Mutating an antibody Fv against a Nitrospirota ANTAR domain-containing protein

The target, an ANTAR domain-containing protein from Nitrospirota, has this sequence: MSNRPKDGQAEQDRMAANLRRGIELTELALALRLAVLRQRKPECTMKDVMHEIRLAKEQAWRPSRS

The starting Fv is: VH: QVQLVQSGAEVKKPGSSVKVSCKASGGTFGTDGISWVRQAPGQGLEWMGWIIRLVRRKNYAQKFQGRVIITADESSNTAYMELNSLKSEDTAVYYCAKRSITVNLAEIDLYFDPFPIWGQGTMVTVSS VL: DIVLTQTPLSLPVSLGDQASISCRSSQSLLDSNGNNRLHWYLQKPGQSPKLLIYKASNRDSGVPDRFSGSGSGTDFTLKISRVEAEDLGVYFCSQSYQPLHSTFGAGTKLELK

Predicted structure:
Amino acid sequence: MSNRPKDGQAEQDRMAANLRRGIELTELALALRLAVLRQRKPECTMKDVMHEIRLAKEQAWRPSRS
Amino acid sequence: QVQLVQSGAEVKKPGSSVKVSCKASGGTFGTDGISWVRQAPGQGLEWMGWIIRLVRRKNYAQKFQGRVIITADESSNTAYMELNSLKSEDTAVYYCAKRSITVNLAEIDLYFDPFPIWGQGTMVTVSS
Amino acid sequence: DIVLTQTPLSLPVSLGDQASISCRSSQSLLDSNGNNRLHWYLQKPGQSPKLLIYKASNRDSGVPDRFSGSGSGTDFTLKISRVEAEDLGVYFCSQSYQPLHSTFGAGTKLELK
């Protein structure tokens, strides 16, 4: 039997909403990158996107400048 | 430089619909998001929704859910905003605005640029 | 939704004055990368909004250096060191912290006394 107060339920709902938002953004980022690749190579798949992510992680260490 | 050119002013009766166009000139939409923002006379800016054509994703502000339809046509480089069941309080200038969406591959993250490019606006007047 | 509250709503000035406009957010706009996703626009009479400042403090291309933005988290300020006639209009803050949503402040009208 749960004895959590109402404030606890509101915080759990907020945390769940934040998690869903994060998942939606990740899915959108992957979809956008795949769509960009497919503009040049229509046969590209998510495997090609994952390969690019792997390479980007290997190269990433420099601070960003505008 | 891409420019956004909108359709001309419209006068509408209550209960009718309006469809405003927004054409990209000097380029394409690409991966950019197109948002619709309105401004009633003497009032601030109210975001209505967006579309990213390349991935067929759209989202509407809750206030307009059920009344607004945002679409895009790749072959004509044109986005559209249709607002149904018009009321007098829908009298406003309707803007389209373009923002870049940058994918950070290493972090699998998105950066949404602010709106650097706006259309000229389309006045929609709703009166009996 | 994130609420942006601008003060003042009207700011009468004389040319040459310093002007200061505040934008307060109902929640922090500081993202995990250390960027404040708060932006400033100017809408001159009869024109579309134009971007002035992005990410709290960065001037957009072609924006004079008399414009400066500052602040972090929930409190942000736009300053104009010496107001010129071309600076008159309505200033809006806007946030890009929420994914795929935009919120604008109500605007601050910079006008002559």

The site is helical, with a largely hydrophobic stretch from Leu25 to Val36 and a second segment around Ile53. CDR-H2 lies near Leu28 and Leu32, CDR-H3 spans both segments, and CDR-L3 touches Leu25. Antibody residues carry H: or L: and are numbered sequentially along each chain; unprefixed residues are the target's. All structures and changes in binding here come from prediction, not measurement. Each variant is compared with the parent, the best design so far.

We begin with H:I108L, where the CDR-H3 isoleucine rests against Leu30 and Ile53. Predicted affinity is about the same, and the parent stays. Leucine keeps both partners, so this patch seems to accept either isomer.

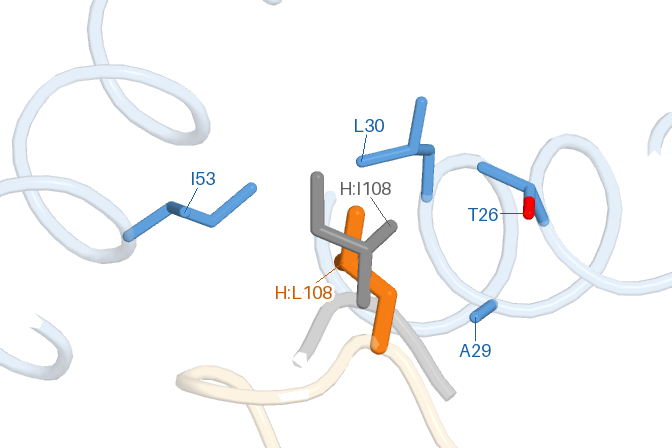
H:I108L with the old side chain in gray, the new one in orange, and target residues Thr26, Ala29, Leu30 and Ile53 in blue. Here and below, any dashes link polar atoms that lie close in one sampled model; some don't hold up in repeat predictions, and the text doesn't count them.

Next come L:Y54R in the framework and L:Y97W in CDR-L3, replacing tyrosines that have no consistent hold on the target. The pair leaves predicted affinity essentially unchanged. L:Arg54 stays out of contact, while L:Trp97 lies against Arg21 and makes a backbone hydrogen bond to it. The heavy chain picks up contacts too, without apparent benefit.

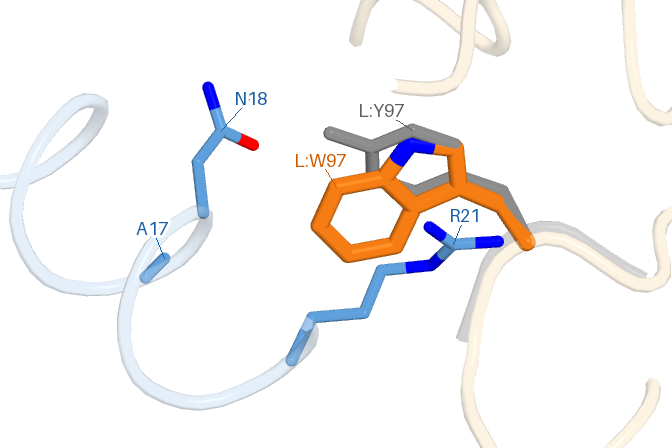
L:Y97W near Ala17, Asn18 and Arg21, with the old binder superimposed on the new pose.

H:V103I and H:I108V change two CDR-H3 residues, the first touching Ala29 and Leu32, the second Leu30 and Ile53. Predicted affinity is higher, and this becomes the parent. H:Ile103 now meets Leu32 and Arg33. H:Val108 keeps the old partners and adds Thr26, through both packing and a backbone hydrogen bond. Elsewhere, H:Arg57 gains a salt bridge to Glu27. A longer side chain at one position and a shorter one at the other may seat the loop better, though their contributions cannot be separated.

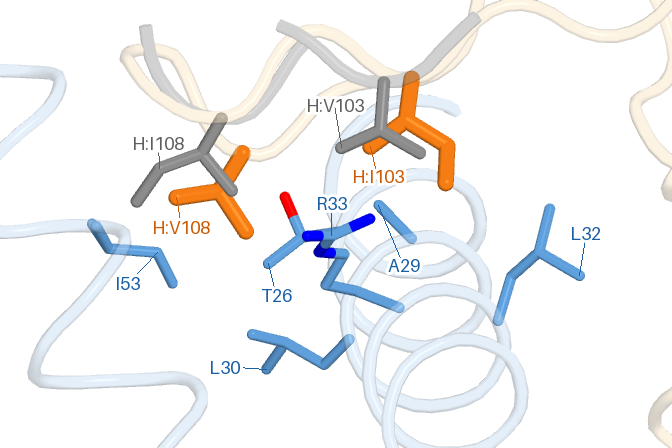
H:V103I and H:I108V among Thr26, Ala29, Leu30, Leu32, Arg33 and Ile53.

In CDR-H2, H:L54F replaces a leucine lying across Leu32, Ala35, Val36 and Gln39. The variant has lower predicted affinity. Phenylalanine retains the other partners but loses Leu32, suggesting that a flat ring follows this helical surface less well than a branched aliphatic chain.

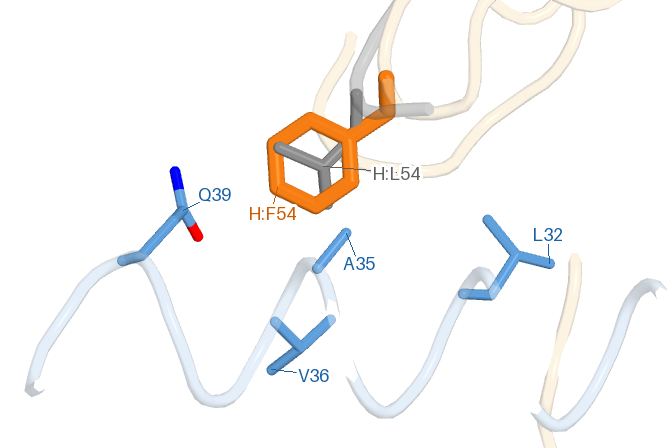
H:L54F beside Leu32, Ala35, Val36 and Gln39.

H:L105D and L:S28D put acids at positions that pack against Arg33 and Arg14, respectively. Together they lower predicted affinity. L:Asp28 forms a salt bridge with Arg14, but H:Asp105 only grazes Arg33 and Ala56. Although neighboring backbone groups now bond to Arg33, the loop loses its hydrogen bonds to Lys57 and Thr26. That disturbance of CDR-H3 plausibly outweighs the new charge pair.

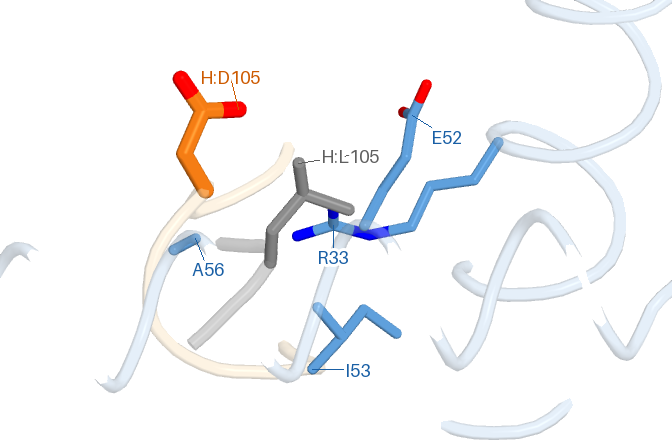
H:L105D with Arg33, Glu52, Ile53 and Ala56.

H:L54V shortens the leucine that spans Leu32 to Gln39, and L:L100Y enlarges a CDR-L3 residue that just brushes Leu28. Predicted affinity is again lower. The tyrosine settles against Leu28, but the valine reaches only Ala35, and some contacts fade elsewhere. Lost coverage of the helix is a likely cause, although neither mutation is tested alone.

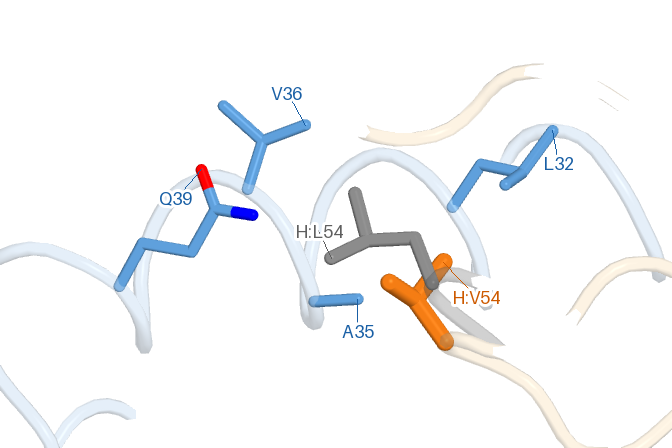
H:L54V alongside Leu32, Ala35, Val36 and Gln39.

H:V108I restores isoleucine where valine meets Thr26, Leu30 and Ile53, while L:D31G removes a CDR-L1 aspartate salt-bridged to Arg21. This combination comes out lower in predicted affinity. The isoleucine keeps the packing but lacks the backbone bond to Thr26, glycine makes no lasting contact, and the H:Arg57 bridge to Glu27 also goes. Either mutation could be responsible.

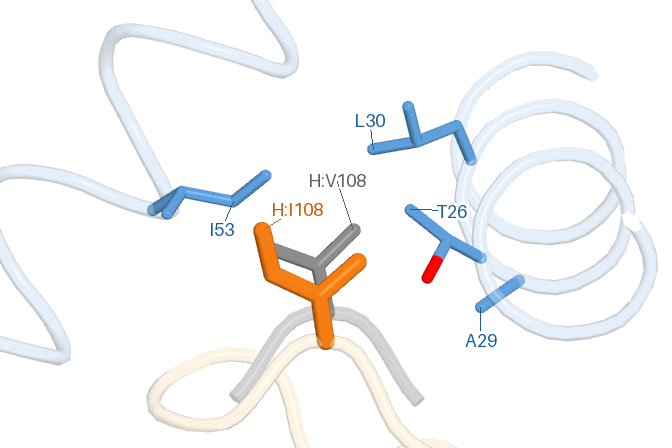
H:V108I near Thr26, Ala29, Leu30 and Ile53.

H:L105F, at the leucine against Arg33, is paired with L:Y97D. In the current parent, L:Tyr97 packs against Ala17 and Arg21 and hydrogen-bonds to both, as well as to Asn18. Predicted affinity ends up below the parent's. Phenylalanine still touches Arg33, whereas the aspartate disengages and L:Asp31 loses its salt bridge. The cost could come from the ring's shape, the added charge or the missing tyrosine.

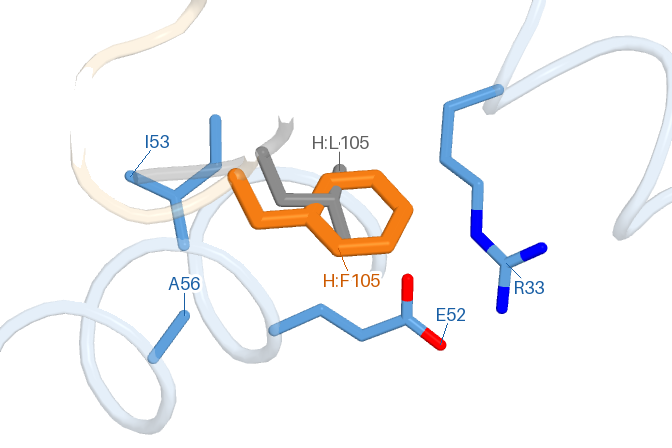
H:L105F with Arg33, Glu52, Ile53 and Ala56.

L:Y97S alone removes the same tyrosine from Ala17, Asn18 and Arg21. There is no appreciable change in predicted affinity. Yet serine has no stable contact, and both the L:Asp31 salt bridge and the H:Val108 bond to Thr26 disappear. These interactions evidently matter less than they appear to, so losing the tyrosine is unlikely to explain the previous variant by itself.

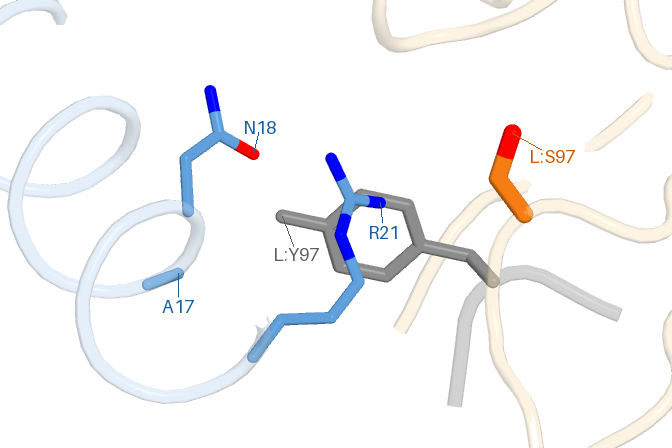
L:Y97S near Ala17, Asn18 and Arg21.

L:S28T and L:Y97I alter the serine against Arg14 and that same tyrosine. Predicted affinity holds roughly level. Neither new residue stays in touch with the target, and the Arg21 salt bridge is again absent. This polar edge of the site seems to contribute little, perhaps because water competes well for its exposed groups.

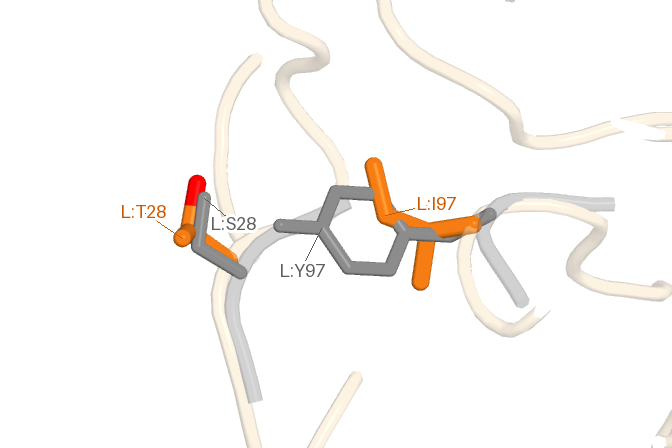
L:S28T and L:Y97I, with the old binder superimposed on the new pose and no target residue near enough to draw.

H:V108M lengthens the residue against Thr26, Leu30 and Ile53, and L:S28Q replaces the serine at Arg14. The result is lower predicted affinity. Methionine keeps Leu30 and Ile53 but trades Thr26 for Ala29, and glutamine loses Arg14. Since the Arg14 contact has just proved dispensable, the long, flexible methionine is the likelier culprit.

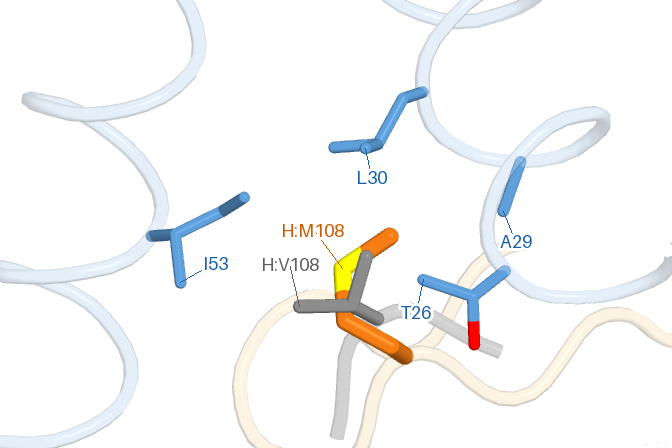
H:V108M among Thr26, Ala29, Leu30 and Ile53.

L:S32I changes a CDR-L1 serine that only skims Asn18. Predicted affinity hardly moves, so the parent is retained. Isoleucine does pack against Asn18, but a polar partner presumably offers little hydrophobic surface to bury.

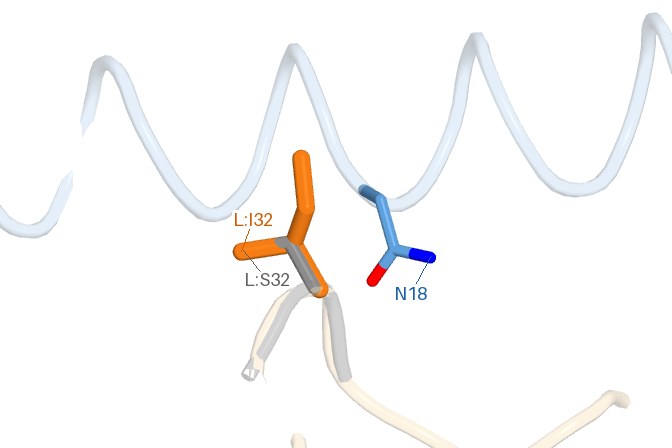
L:S32I next to Asn18.

H:V55I enlarges a valine on Ala31 and Leu32, and H:A106Y replaces an alanine that touches Ala56 and bonds through its backbone to Lys57. With both, predicted affinity is higher, and they are carried forward. H:Ile55 has the same partners as the valine. H:Tyr106 preserves the backbone bond and now lies against Lys57 and Ala60. A ring covering the lysine's aliphatic stem is a reasonable explanation, but the isoleucine's extra carbon may help too.

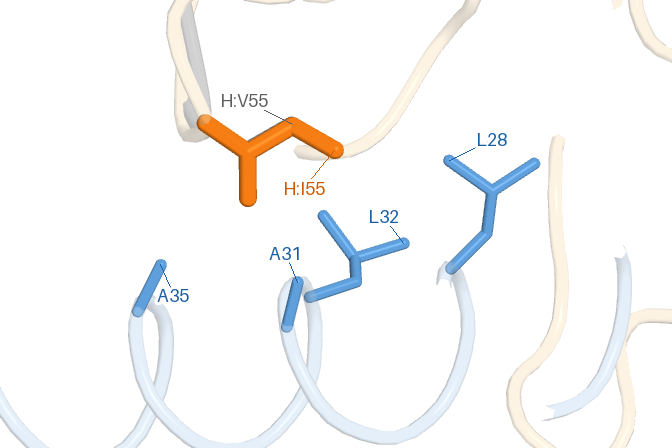
H:V55I with Leu28, Ala31, Leu32 and Ala35.

H:I103V and H:V108I undo the earlier CDR-H3 pair, which contacts Leu32 and Arg33 through the isoleucine and Thr26, Leu30 and Ile53 through the valine. Predicted affinity is lower on reverting. Both positions keep their partners, even the Thr26 hydrogen bond, and H:Val103 adds Ala29. However, H:Thr31 loses Leu32, and H:Leu54 loses Leu32 and Val36. The pair may therefore work by positioning the neighboring loops.

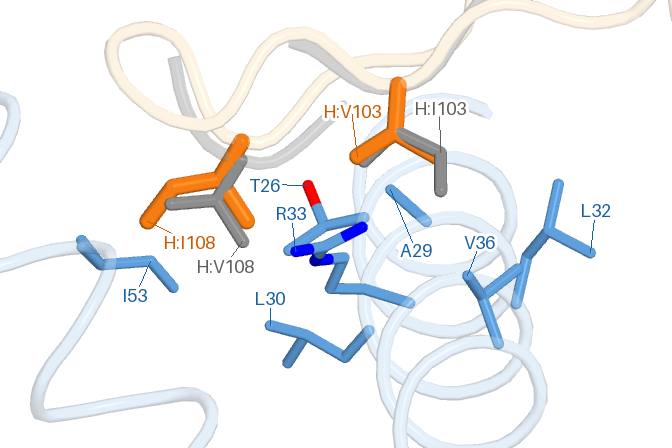
H:I103V and H:V108I among Thr26, Ala29, Leu30, Leu32, Arg33, Val36 and Ile53.

L:L30E changes a CDR-L1 leucine whose backbone hydrogen-bonds to Asn18. Variant and parent are about equal in predicted affinity. The bond persists, as one made by the main chain can, and the glutamate finds no salt bridge.

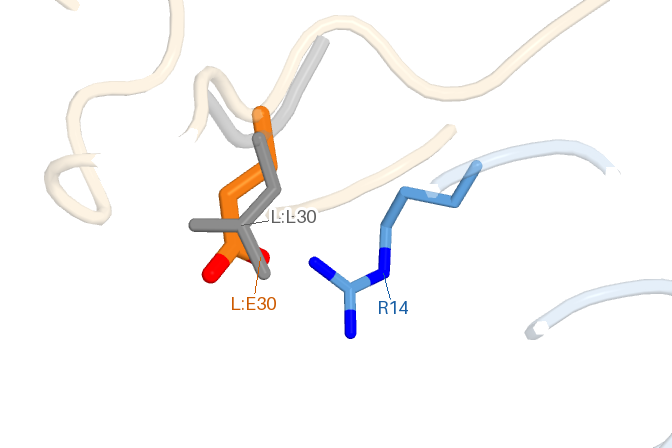
L:L30E near Arg14.

H:L54W and H:L105P replace two leucines, one spanning Leu32 to Gln39, the other now against Arg33 and Glu52. Predicted affinity is far lower. Tryptophan misses Leu32, as phenylalanine did, and proline makes only glancing contact with Arg33 and Ala56. As with aspartate there, the loop gains backbone bonds to Arg33 and loses those to Lys57 and Thr26. Both heavy-chain loops probably fit less well.

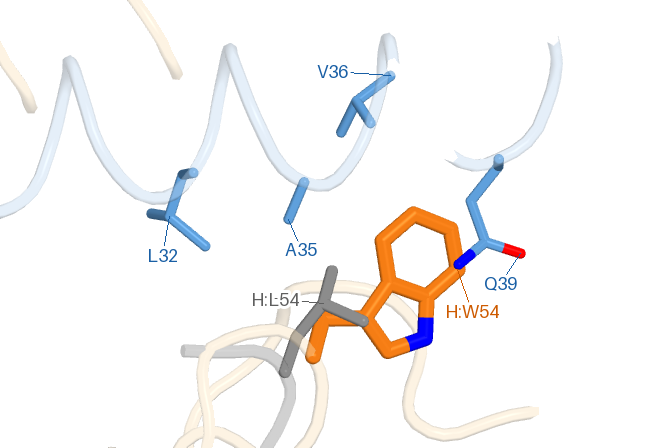
H:L54W beside Leu32, Ala35, Val36 and Gln39.

H:D109T replaces a CDR-H3 aspartate that lies just within reach of Leu25 and Ala29. This single mutation gives higher predicted affinity and is kept. Threonine touches the same residues just as lightly, so contacts do not explain the gain. Removing a charge beside a hydrophobic surface may reduce the cost of shedding water, or threonine may favor the bound loop shape.

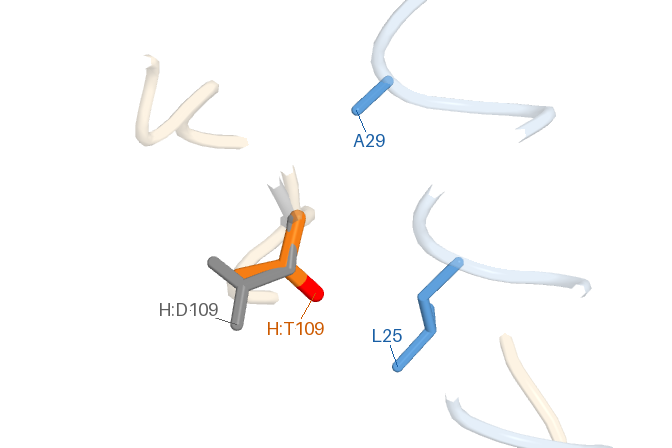
H:D109T near Leu25 and Ala29.

That variant is the best overall, with far higher predicted affinity than the start and a confidently modelled interface. It carries H:V55I, H:V103I, H:A106Y, H:I108V and H:D109T, with the light chain unchanged.

Its sequence is: VH: QVQLVQSGAEVKKPGSSVKVSCKASGGTFGTDGISWVRQAPGQGLEWMGWIIRLIRRKNYAQKFQGRVIITADESSNTAYMELNSLKSEDTAVYYCAKRSITINLYEVTLYFDPFPIWGQGTMVTVSS VL: DIVLTQTPLSLPVSLGDQASISCRSSQSLLDSNGNNRLHWYLQKPGQSPKLLIYKASNRDSGVPDRFSGSGSGTDFTLKISRVEAEDLGVYFCSQSYQPLHSTFGAGTKLELK

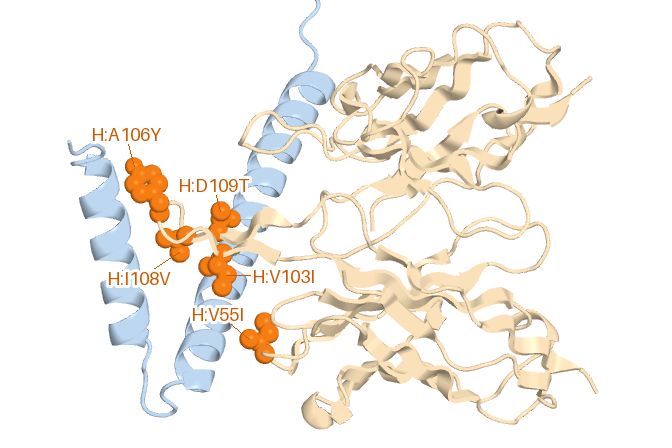
The final complex, with the target in pale blue, the binder in pale orange and the side chains that differ from the start as orange spheres.

Against this target, the predictions favor closely fitted, mostly aliphatic heavy-chain side chains along the helix from Leu25 to Val36. Leucine suits H:54, where it reaches from Leu32 to Gln39, and isoleucines at H:55, H:101 and H:103 gather around Leu32. H:Leu105 covers Arg33, a compact H:Val108 fits against Thr26, Leu30 and Ile53, and H:Leu110 covers Leu28 and Ala29. There is room for tyrosine at H:106, over Lys57 and Ala60, and neutral threonine is preferred to aspartate at H:109. Support for H:Ile103 with H:Val108, and for H:Ile55 with H:Tyr106, applies to each pair together.

The predictions argue against an aromatic ring at H:54. With less certainty, because other mutations came along, they also disfavor valine there, aspartate, proline or phenylalanine at H:105, and methionine at H:108. Light-chain contacts with Arg14, Asn18 and Arg21 can often be gained or lost with little change in predicted affinity, so they are not worth pursuing at the expense of the heavy chain's hydrophobic fit.